A phenylalanine on a beta strand sits in the middle of this binding site, with other nonpolar side chains beside it and arginines and glutamates around it. The target is a putative pre-16S rRNA nuclease from the Parcubacteria group, and the binder is a nanobody.

Target sequence: MVILGLDYGDRYVGVALTDPDGEFTYRFGTIDQKRDDVLEEVQILIEEESVKKIVVGMPQGLRANETEQTQKTRAFVERLREEFGDTIELAEQTEIFSSAEARRIIEEEGGRKEEEHAEAARLVLESYIKKEIIKK

Starting nanobody: QVQLQESGGGLVQPGGSLRLSCIASGRTDSINNAGWFRQVPGKERTFVSGIYWSSGSTYYVNSVKGRFTISRDRAKNTVYLQMNSLKPEDTAVYYCAARKLGTVRSYWGQGTQVTVSS

In silico complex, binder last:
């Protein structure tokens, strides 16, 4: 199945996908929320890429003093659930240092800085898939 | 804004080779990635291979690894798919796709037919 990974931010949402067999992850693109409606763009992705599951990166994830970004991300997940929850499976993946790791990877590849958001989404997906393989 | 045109499809025997080309024209200055998809009538279009435009890094579905090679020529705004050791299961319409930086919307070509048959 194709899984969609999202790295939610105030302006940019990073997007990554798995292949149809769920064996590898790749950067797909970035949604600029100043230009586009994020739910509309996710709907288009679901339809065009035959997505069956969405994984959202959850910053920090575990502490009582959640950051403002964590609260915004939880609100975003609820919007996804309202819009797509009847047809799409939703999951959260706790992320630690994904943005910093994404920056290092993009710099090492010689990629564009704007790809950092999509790479962060790819790292979220990669972590999720590794956890799911371990669970069996 | 971006027009994609595939070429290089055709009829080939099992074990043969084909090289697909995809030329991008129009407003191509911010292409971020490109790739190939294929579709058999009555089935969903499926991903085959992709390339990140700036870095040149490539990725493939397992069923084509070792047989297909994607590449690009940035000066010509062209993406290639070298297909070797073709099998009847590779028969499909092959579509080129490209995406610009800052979007998830894809531009698509019209497709080129690849048929692998005796």
């Amino acid at each position: 199945m194709v899984i969609l990974g999202l790295d939610y931010g105030d302006r940019y949402v990073g997007v990554a996908l798995t292949d149809p067999d769920g064996e590898f992850t790749y950067r797909f693109g970035t949604i600029d929320q100043k230009r586009d409606d994020v739910l509309e763009e996710v709907q288009i992705l679901i339809e065009e890429e035959s997505v069956k599951k969405i994984v959202v990166g959850m910053p920090q994830g575990l502490r009582a003093n959640e950051t403002e970004q964590t609260q915004k991300t939880r609100a975003f997940v609820e919007r996804l659930r309202e819009e797509f929850g009847d047809t799409i499976e939703l999951a959260e993946q706790t992320e630690i240092f994904s943005s910093a790791e994404a920056r290092r990877i993009i710099e090492e590849e010689g990629g564009r800085k704007e790809e950092e958001h999509a790479e962060a989404a790819r790292l979220v997906l990669e972590s999720y898939i590794k956890k799911e393989i371990i669970k069996k | 804004q971006v027009q994609l045109q595939e070429s290089g499809g055709g009829l080939v025997q099992p074990g043969g080779s084909l090289r697909l080309s995809c030329i991008a024209s129009g407003r191509t200055d911010s292409i971020n990635n490109a790739g190939w998809f294929r579709q058999v009538p009555g089935k969903e279009r499926t991903f085959v291979s992709g390339i990140y435009w700036s870095s040149g890094s490539t990725y493939y579905v397992n069923s084509v690894k070792g047989r297909f090679t994607i590449s690009r020529d940035r000066a010509k705004n062209t993406v290639y798919l070298q297909m070797n050791s073709l099998k009847p299961e590779d028969t499909a319409v092959y579509y080129c796709a490209a995406r610009k930086l800052g979007t998830v919307r894809s531009y698509w070509g019209q497709g080129t037919q690849v048929t692998v048959s005796s």

All structures here are computed, and each change in binding reflects how a structure prediction model rates the variant's interface, not a measurement. Residues are numbered sequentially along each chain, without an antibody numbering scheme.

That phenylalanine is the target's F28. In the starting model, the binder's CDR3 loop lays R99 and V104 against it, while T103 makes a backbone hydrogen bond with target T30 and R105 forms a salt bridge with target E41. From CDR1 and CDR2, N33 and Y52 hydrogen-bond to the backbone of the same target strand. This starting design is the running best until a candidate improves on it, and each candidate is built from the running best.

The first candidate is Y52E/T58S/L101V. In CDR2, Y52 lies against target R27 and hydrogen-bonds to its backbone, while T58 has no lasting contact. In CDR3, L101 rests on target R112 and E114. The combination is predicted to weaken binding greatly and is dropped. E52 keeps the tyrosine's contacts and adds a salt bridge to target R27, and V101 meets target E114 and E115. However, the new carboxylate sits near target E109 and E119, so repulsion may outweigh the salt bridge, although three simultaneous replacements leave the cause open.

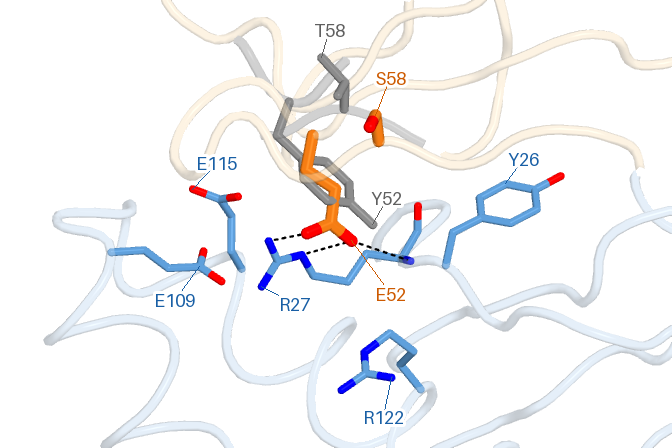
Y52E and T58S near target Y26, R27, E109, E115 and R122, with old side chains in gray, new ones in orange and target residues in blue. The close-ups each come from a single predicted structure, whose polar contacts are dashed; the discussion ignores those that don't recur across predictions.

D29S removes a negative charge from CDR1, where the aspartate only grazes target R112. The modelled interaction stays about the same, and the running best stands. The serine makes no steady contact with the target, which suggests that this peripheral charge contributes little.

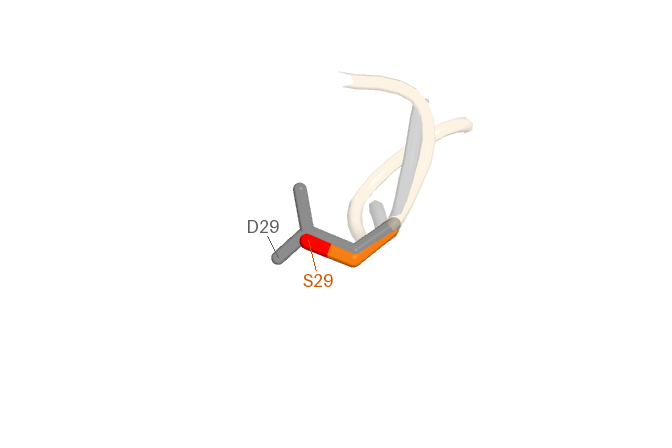
D29S, with no target residue close enough to be drawn.

G102D adds a side chain to a CDR3 position whose backbone hydrogen-bonds to target R35. The calculation is essentially indifferent, so the replacement is not adopted here. D102 makes the same bond, while binder L101 loses touch with target E114. A bond made through the backbone can plausibly survive such a change of side chain.

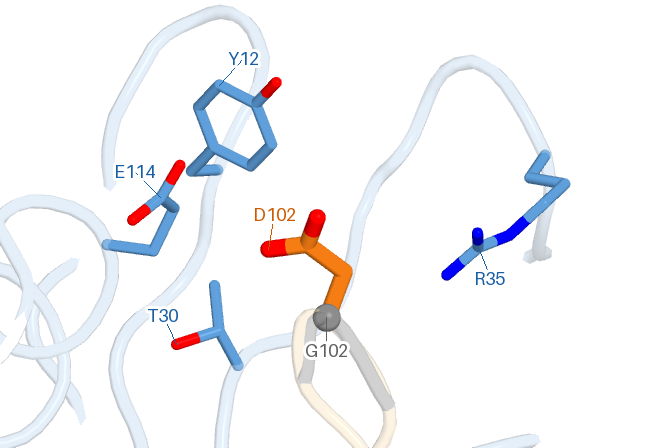
G102D beside target Y12, T30, R35 and E114.

N33L/V104M alters two loops. N33 hydrogen-bonds to the backbone of target F28, and V104 nestles among target V15, F28, G29, I31 and L45. Predicted binding falls sharply, and both replacements are discarded. The nanobody can no longer be placed reliably, so there are no new contacts to read. Leucine cannot make a side-chain hydrogen bond, and methionine may be too long for the valine's niche; either could be responsible.

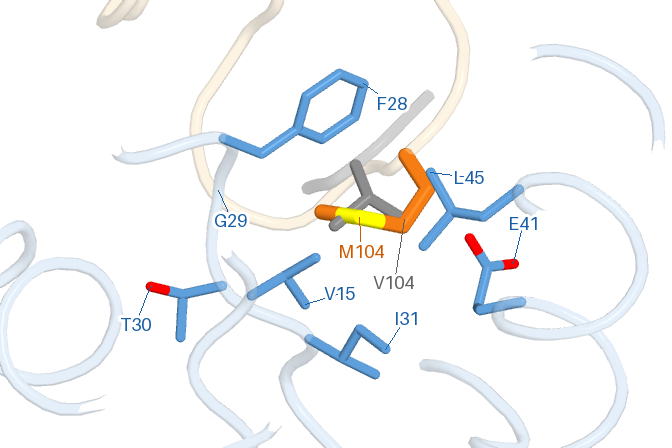
V104M among target V15, F28, I31, L45 and their neighbours.

In S54V/L101A, the CDR2 serine being replaced brushes target G110, G111, R112 and E115, and the CDR3 leucine leans on target R112 and E114. Little changes in predicted binding, and the running best is retained. V54 now lies against target R112 and binder Y52 reaches target E115, but A101 hardly meets the target and binder G102 loses its bond to target R35. The gains and losses may roughly cancel.

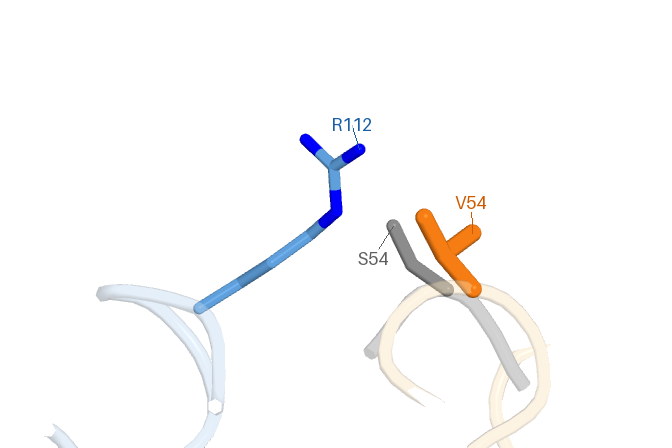
S54V next to target R112, with the old binder laid onto the new pose.

Y52E now comes alone, replacing the tyrosine that covers target R27 and bonds to its backbone. It is strongly disfavored by the calculation and is set aside. No dependable pose emerges, but this replacement is evidently sufficient for a large predicted loss. The likely lesson is to read a charge against its whole neighbourhood: target R27 is positive, but the glutamates around it may repel another acid.

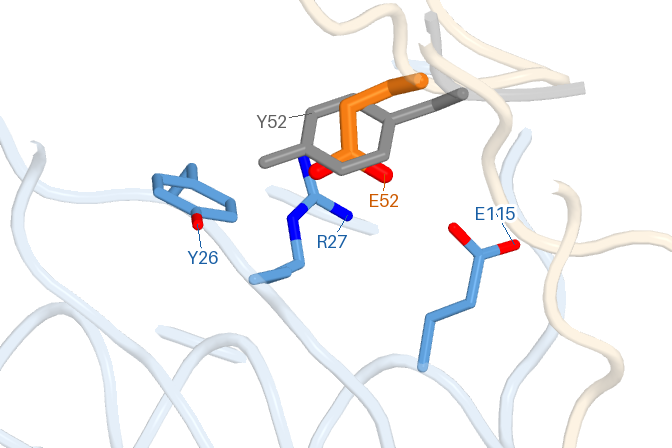
Y52E with target Y26, R27 and E115.

R99F puts an aromatic ring in CDR3, where the arginine lies on target F28 and hydrogen-bonds to its backbone. The modelled interaction gets weaker, so arginine stays. F99 touches target Y26 and F28 but cannot supply the hydrogen bond. Binder N33 also moves its bond from target F28 to R27, and binder V104 loses target V15. Ring packing apparently does not repay these disturbances along the strand.

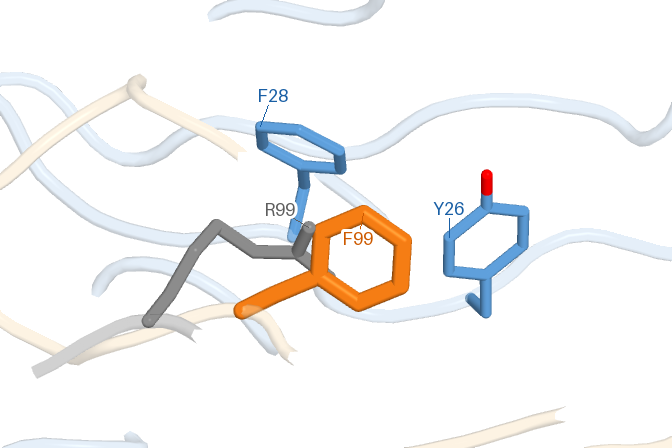
R99F beside target Y26 and F28.

S55T/Y59R changes two CDR2 residues, which rest on target E109 and Y26 respectively. The pair is predicted to weaken binding severely and is not kept. With the pose uncertain, contacts cannot explain the result. Losing the aromatic partner of target Y26 is one possible cause, and crowding by the threonine's extra methyl group is another.

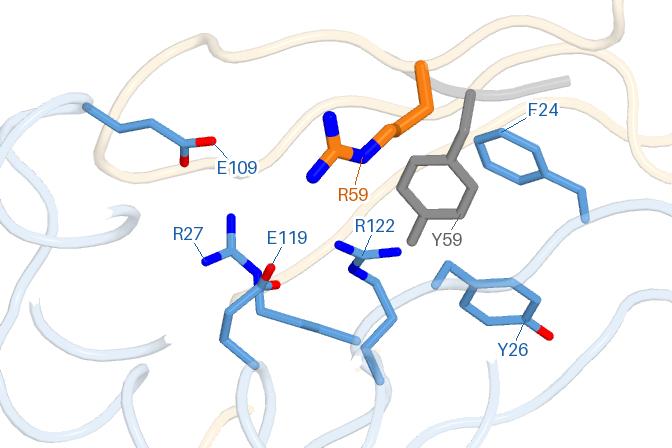
Y59R with target F24, Y26, R27, E109, E119 and R122.

N33S/Y52F/Y59N replaces the binder residues that bond to the backbone of target F28 and R27, along with the ring that meets target Y26. The calculation disfavors it heavily, leaving the running best in place, and gives no trustworthy arrangement of the complex. Serine has a shorter reach, phenylalanine lacks the hydroxyl, and asparagine offers no ring, so several holds on one strand may loosen together.

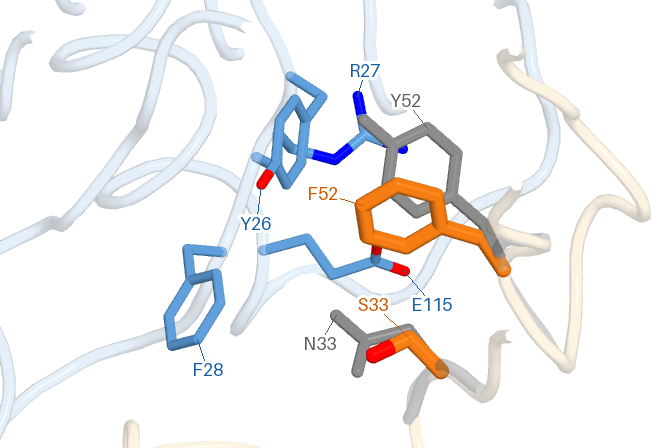
Y52F and N33S near target Y26, R27, F28 and E115, with the variant laid onto the earlier design's pose.

S30R/Y52F/R105Y spans all three loops. Binder S30 skims target R112, Y52 engages target R27, and R105 pairs with target E41 while lying against I44. The modelled interaction becomes much weaker, and the candidate is dropped. Its pose is too uncertain to interpret. The loss of the salt bridge, the missing hydroxyl at position 52 and a new positive charge near target R112 are all plausible costs.

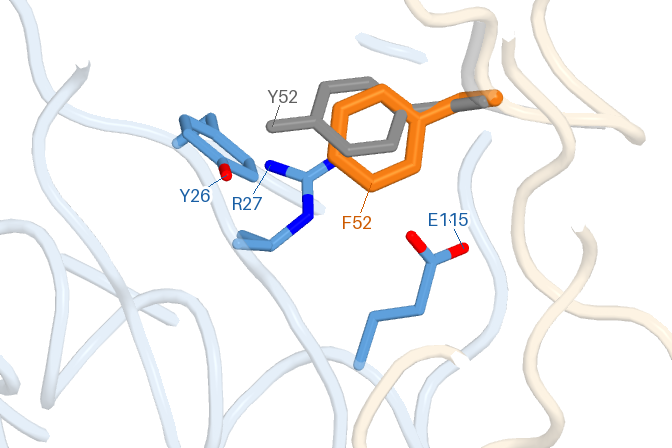
Y52F near target Y26, R27 and E115, with the variant laid onto the earlier design's pose.

Next is Y52Q/Y59W/G102D, at positions that contact target R27, Y26 and R35 respectively. This candidate is predicted to strengthen binding and becomes the running best. Q52 preserves both the packing and the backbone bond at target R27, W59 spans target F24 and Y26, and D102 keeps the bond to target R35. The pose shifts: binder N32 and N33 gain bonds to the backbone of target F28 and R27, framework F47 reaches target P20, and binder R99 loses its bond to target F28.

Glutamine resembles glutamate without the charge, which may suit the acidic surroundings, and tryptophan offers a broader aromatic face. Since G102D alone changes little, the CDR2 replacements are the likelier contributors, but neither is isolated.

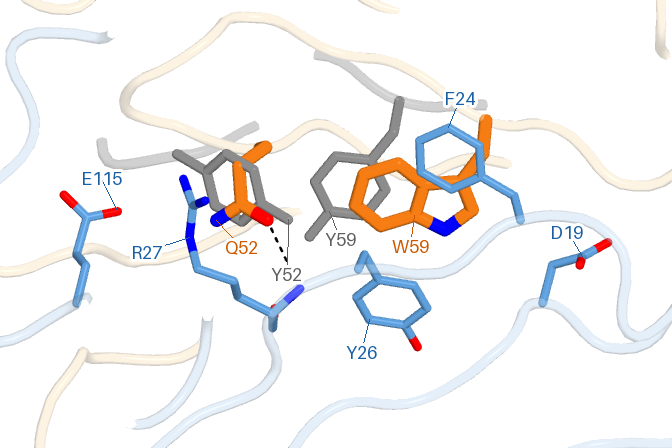
Y52Q and Y59W with target D19, F24, Y26, R27 and E115.

On this new background comes Q52N/D102Y/R105Q. Binder Q52 holds target R27, D102 bonds through its backbone to target R35, and R105 meets target E41 and I44. A large loss of binding is predicted, and none of the three is carried forward. The model settles on no reliable pose. The shorter amide may fail to reach the strand, the tyrosine may crowd its neighbours, or the missing salt bridge may matter most.

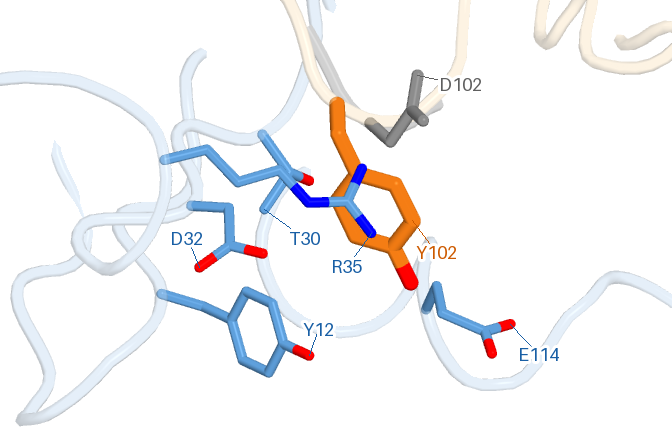
D102Y near target Y12, T30, D32, R35 and E114.

L101V shortens a CDR3 side chain that now touches target R112, E114 and E115, at a position whose backbone hydrogen-bonds to target T30. The calculation favors it, and it joins the running best. V101 keeps the backbone bonds and both glutamate contacts but releases target R112, which binder S30 now meets; binder S54 loses a bond to target E115. A beta-branched residue favors an extended backbone, so valine may steady the pairing with the strand. This also suggests that L101V is not what burdens the first candidate.

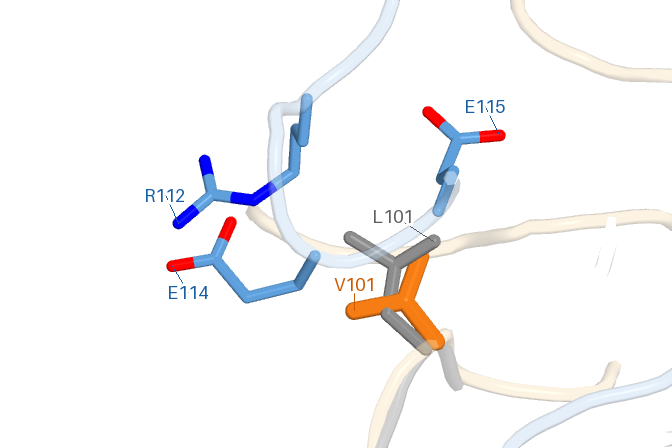
L101V beside target R112, E114 and E115.

N33W/S54Q/S106V enlarges three side chains. In the running best, N33 rests on target Y26 and bonds to the backbone of R27, S54 hydrogen-bonds to target R27 and E109, and S106 in CDR3 lightly touches target F28, E48 and E49. The modelled interaction gets far weaker, so the candidate is abandoned. No credible pose is available to show why. One possibility is that tryptophan does not fit where a small polar residue approaches the target backbone.

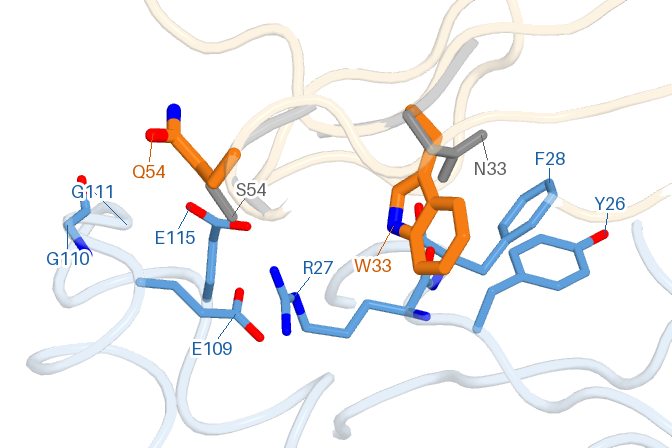
N33W and S54Q near target Y26, R27, F28, E109 and E115, with the variant laid onto the earlier design's pose.

D102L/T103N/S106D lies wholly within CDR3. D102 and T103 make backbone bonds to target R35 and T30, and S106 sits at the fringe of target F28, E48 and E49. This set is strongly disfavored by the calculation and is not retained. The placement of the nanobody is again uncertain. An aspartate near two target glutamates could be repelled, and losing the beta-branched threonine could loosen the backbone pairing.

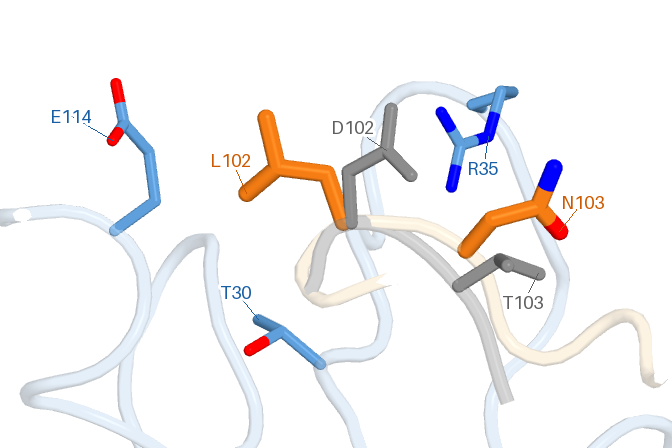
D102L and T103N near target T30, R35 and E114, with the variant laid onto the earlier design's pose.

N32I/K100R pairs a CDR1 replacement with one in CDR3. N32 lies against target R27 and bonds to the backbone of R27 and F28, while K100 only brushes target F28 and G29. The modelled interaction gets stronger, and both replacements enter the running best. I32 gives up the hydrogen bonds and fits against target R27, F28 and E115. R100 remains marginal, and a salt bridge between binder K65 and target E23 disappears. Added nonpolar packing by isoleucine is a reasonable explanation, though the two replacements are not tested apart.

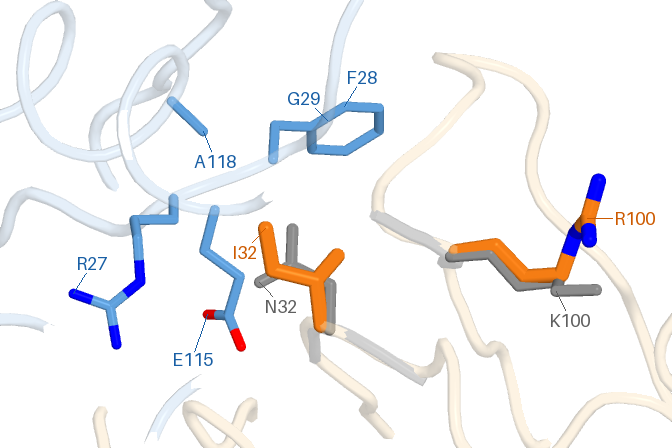
N32I and K100R with target R27, F28, G29, E115 and A118.

S106G removes a CDR3 side chain that makes only glancing contact with target F28 and E49. It is predicted to weaken binding, so serine stays. Glycine has no steady target contact, and elsewhere binder N33 loses its packing against target Y26 and binder R105 against target I44. The added flexibility may unsettle residues that do touch the target.

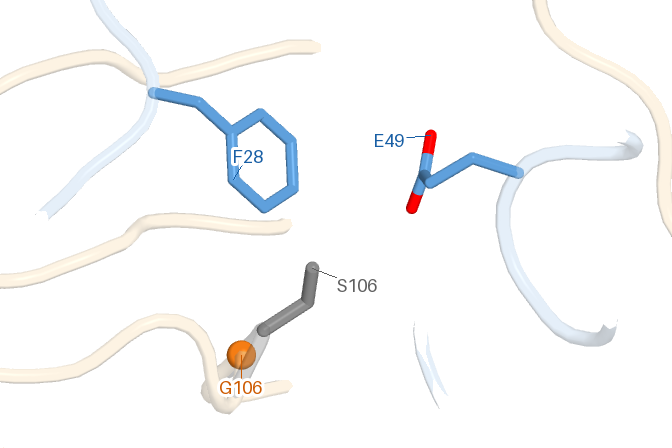
S106G near target F28 and E49.

S30V places a nonpolar side chain in CDR1, where serine just reaches target R112. Predicted binding is about level, and the running best is unchanged. Valine makes the same faint contact, probably too far out on the rim to bury much surface.

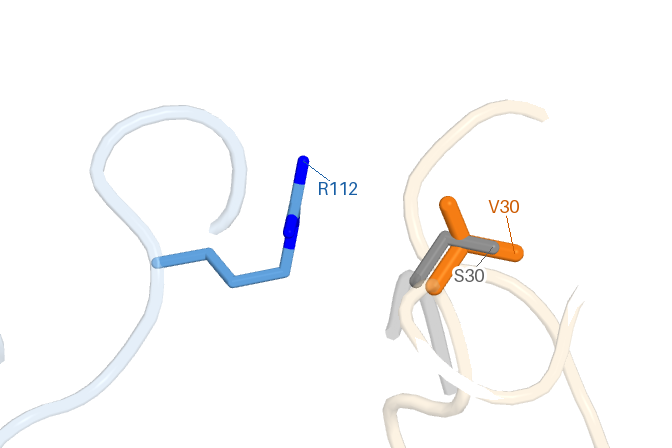
S30V beside target R112.

The best design overall carries N32I/Y52Q/Y59W/K100R/L101V/G102D. The calculation favors it by a wide margin over the starting nanobody and models its interface with confidence.

Final sequence: QVQLQESGGGLVQPGGSLRLSCIASGRTDSIINAGWFRQVPGKERTFVSGIQWSSGSTWYVNSVKGRFTISRDRAKNTVYLQMNSLKPEDTAVYYCAARRVDTVRSYWGQGTQVTVSS

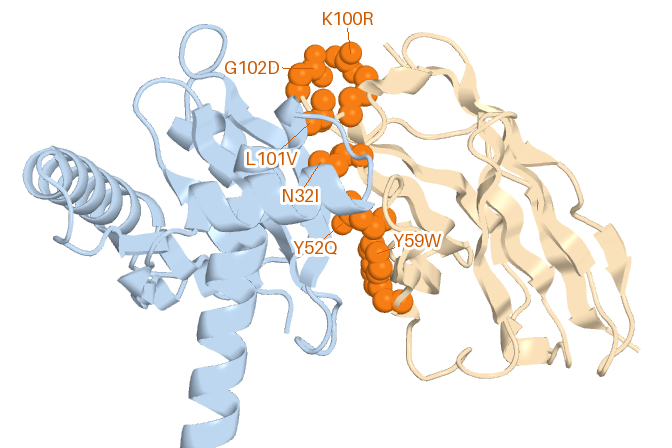
The whole final complex, with the target in pale blue, the binder in pale orange and the side chains that differ from the start as orange spheres.

The predictions favor a binder that follows the target strand from Y26 to I31, combining hydrogen bonds to its backbone with packing on its side chains. In CDR3, that means beta-branched V101 and T103 paired with target T30, a compact V104 in the nonpolar niche beside target F28, and arginines at 99 and 105 that reach target E49 and E41. Binder position 102 acts through its backbone and accepts glycine or aspartate.

In the other loops, the favored design has a nonpolar I32 against target R27 and F28, neutral amides at 33 and 52 bonding to the backbone of target R27, a small polar S54 between target R27 and E109, and a broad aromatic residue at 59 over target F24 and Y26. Many of these preferences rest on combined replacements and are correspondingly tentative.

The clearest things to avoid, according to the calculation, are a negative charge at binder position 52, phenylalanine in place of R99, and glycine at 106. Every combination that replaces N33, T103, V104 or R105 is also strongly disfavored, whereas modest changes at rim positions 29 and 30 make little predicted difference.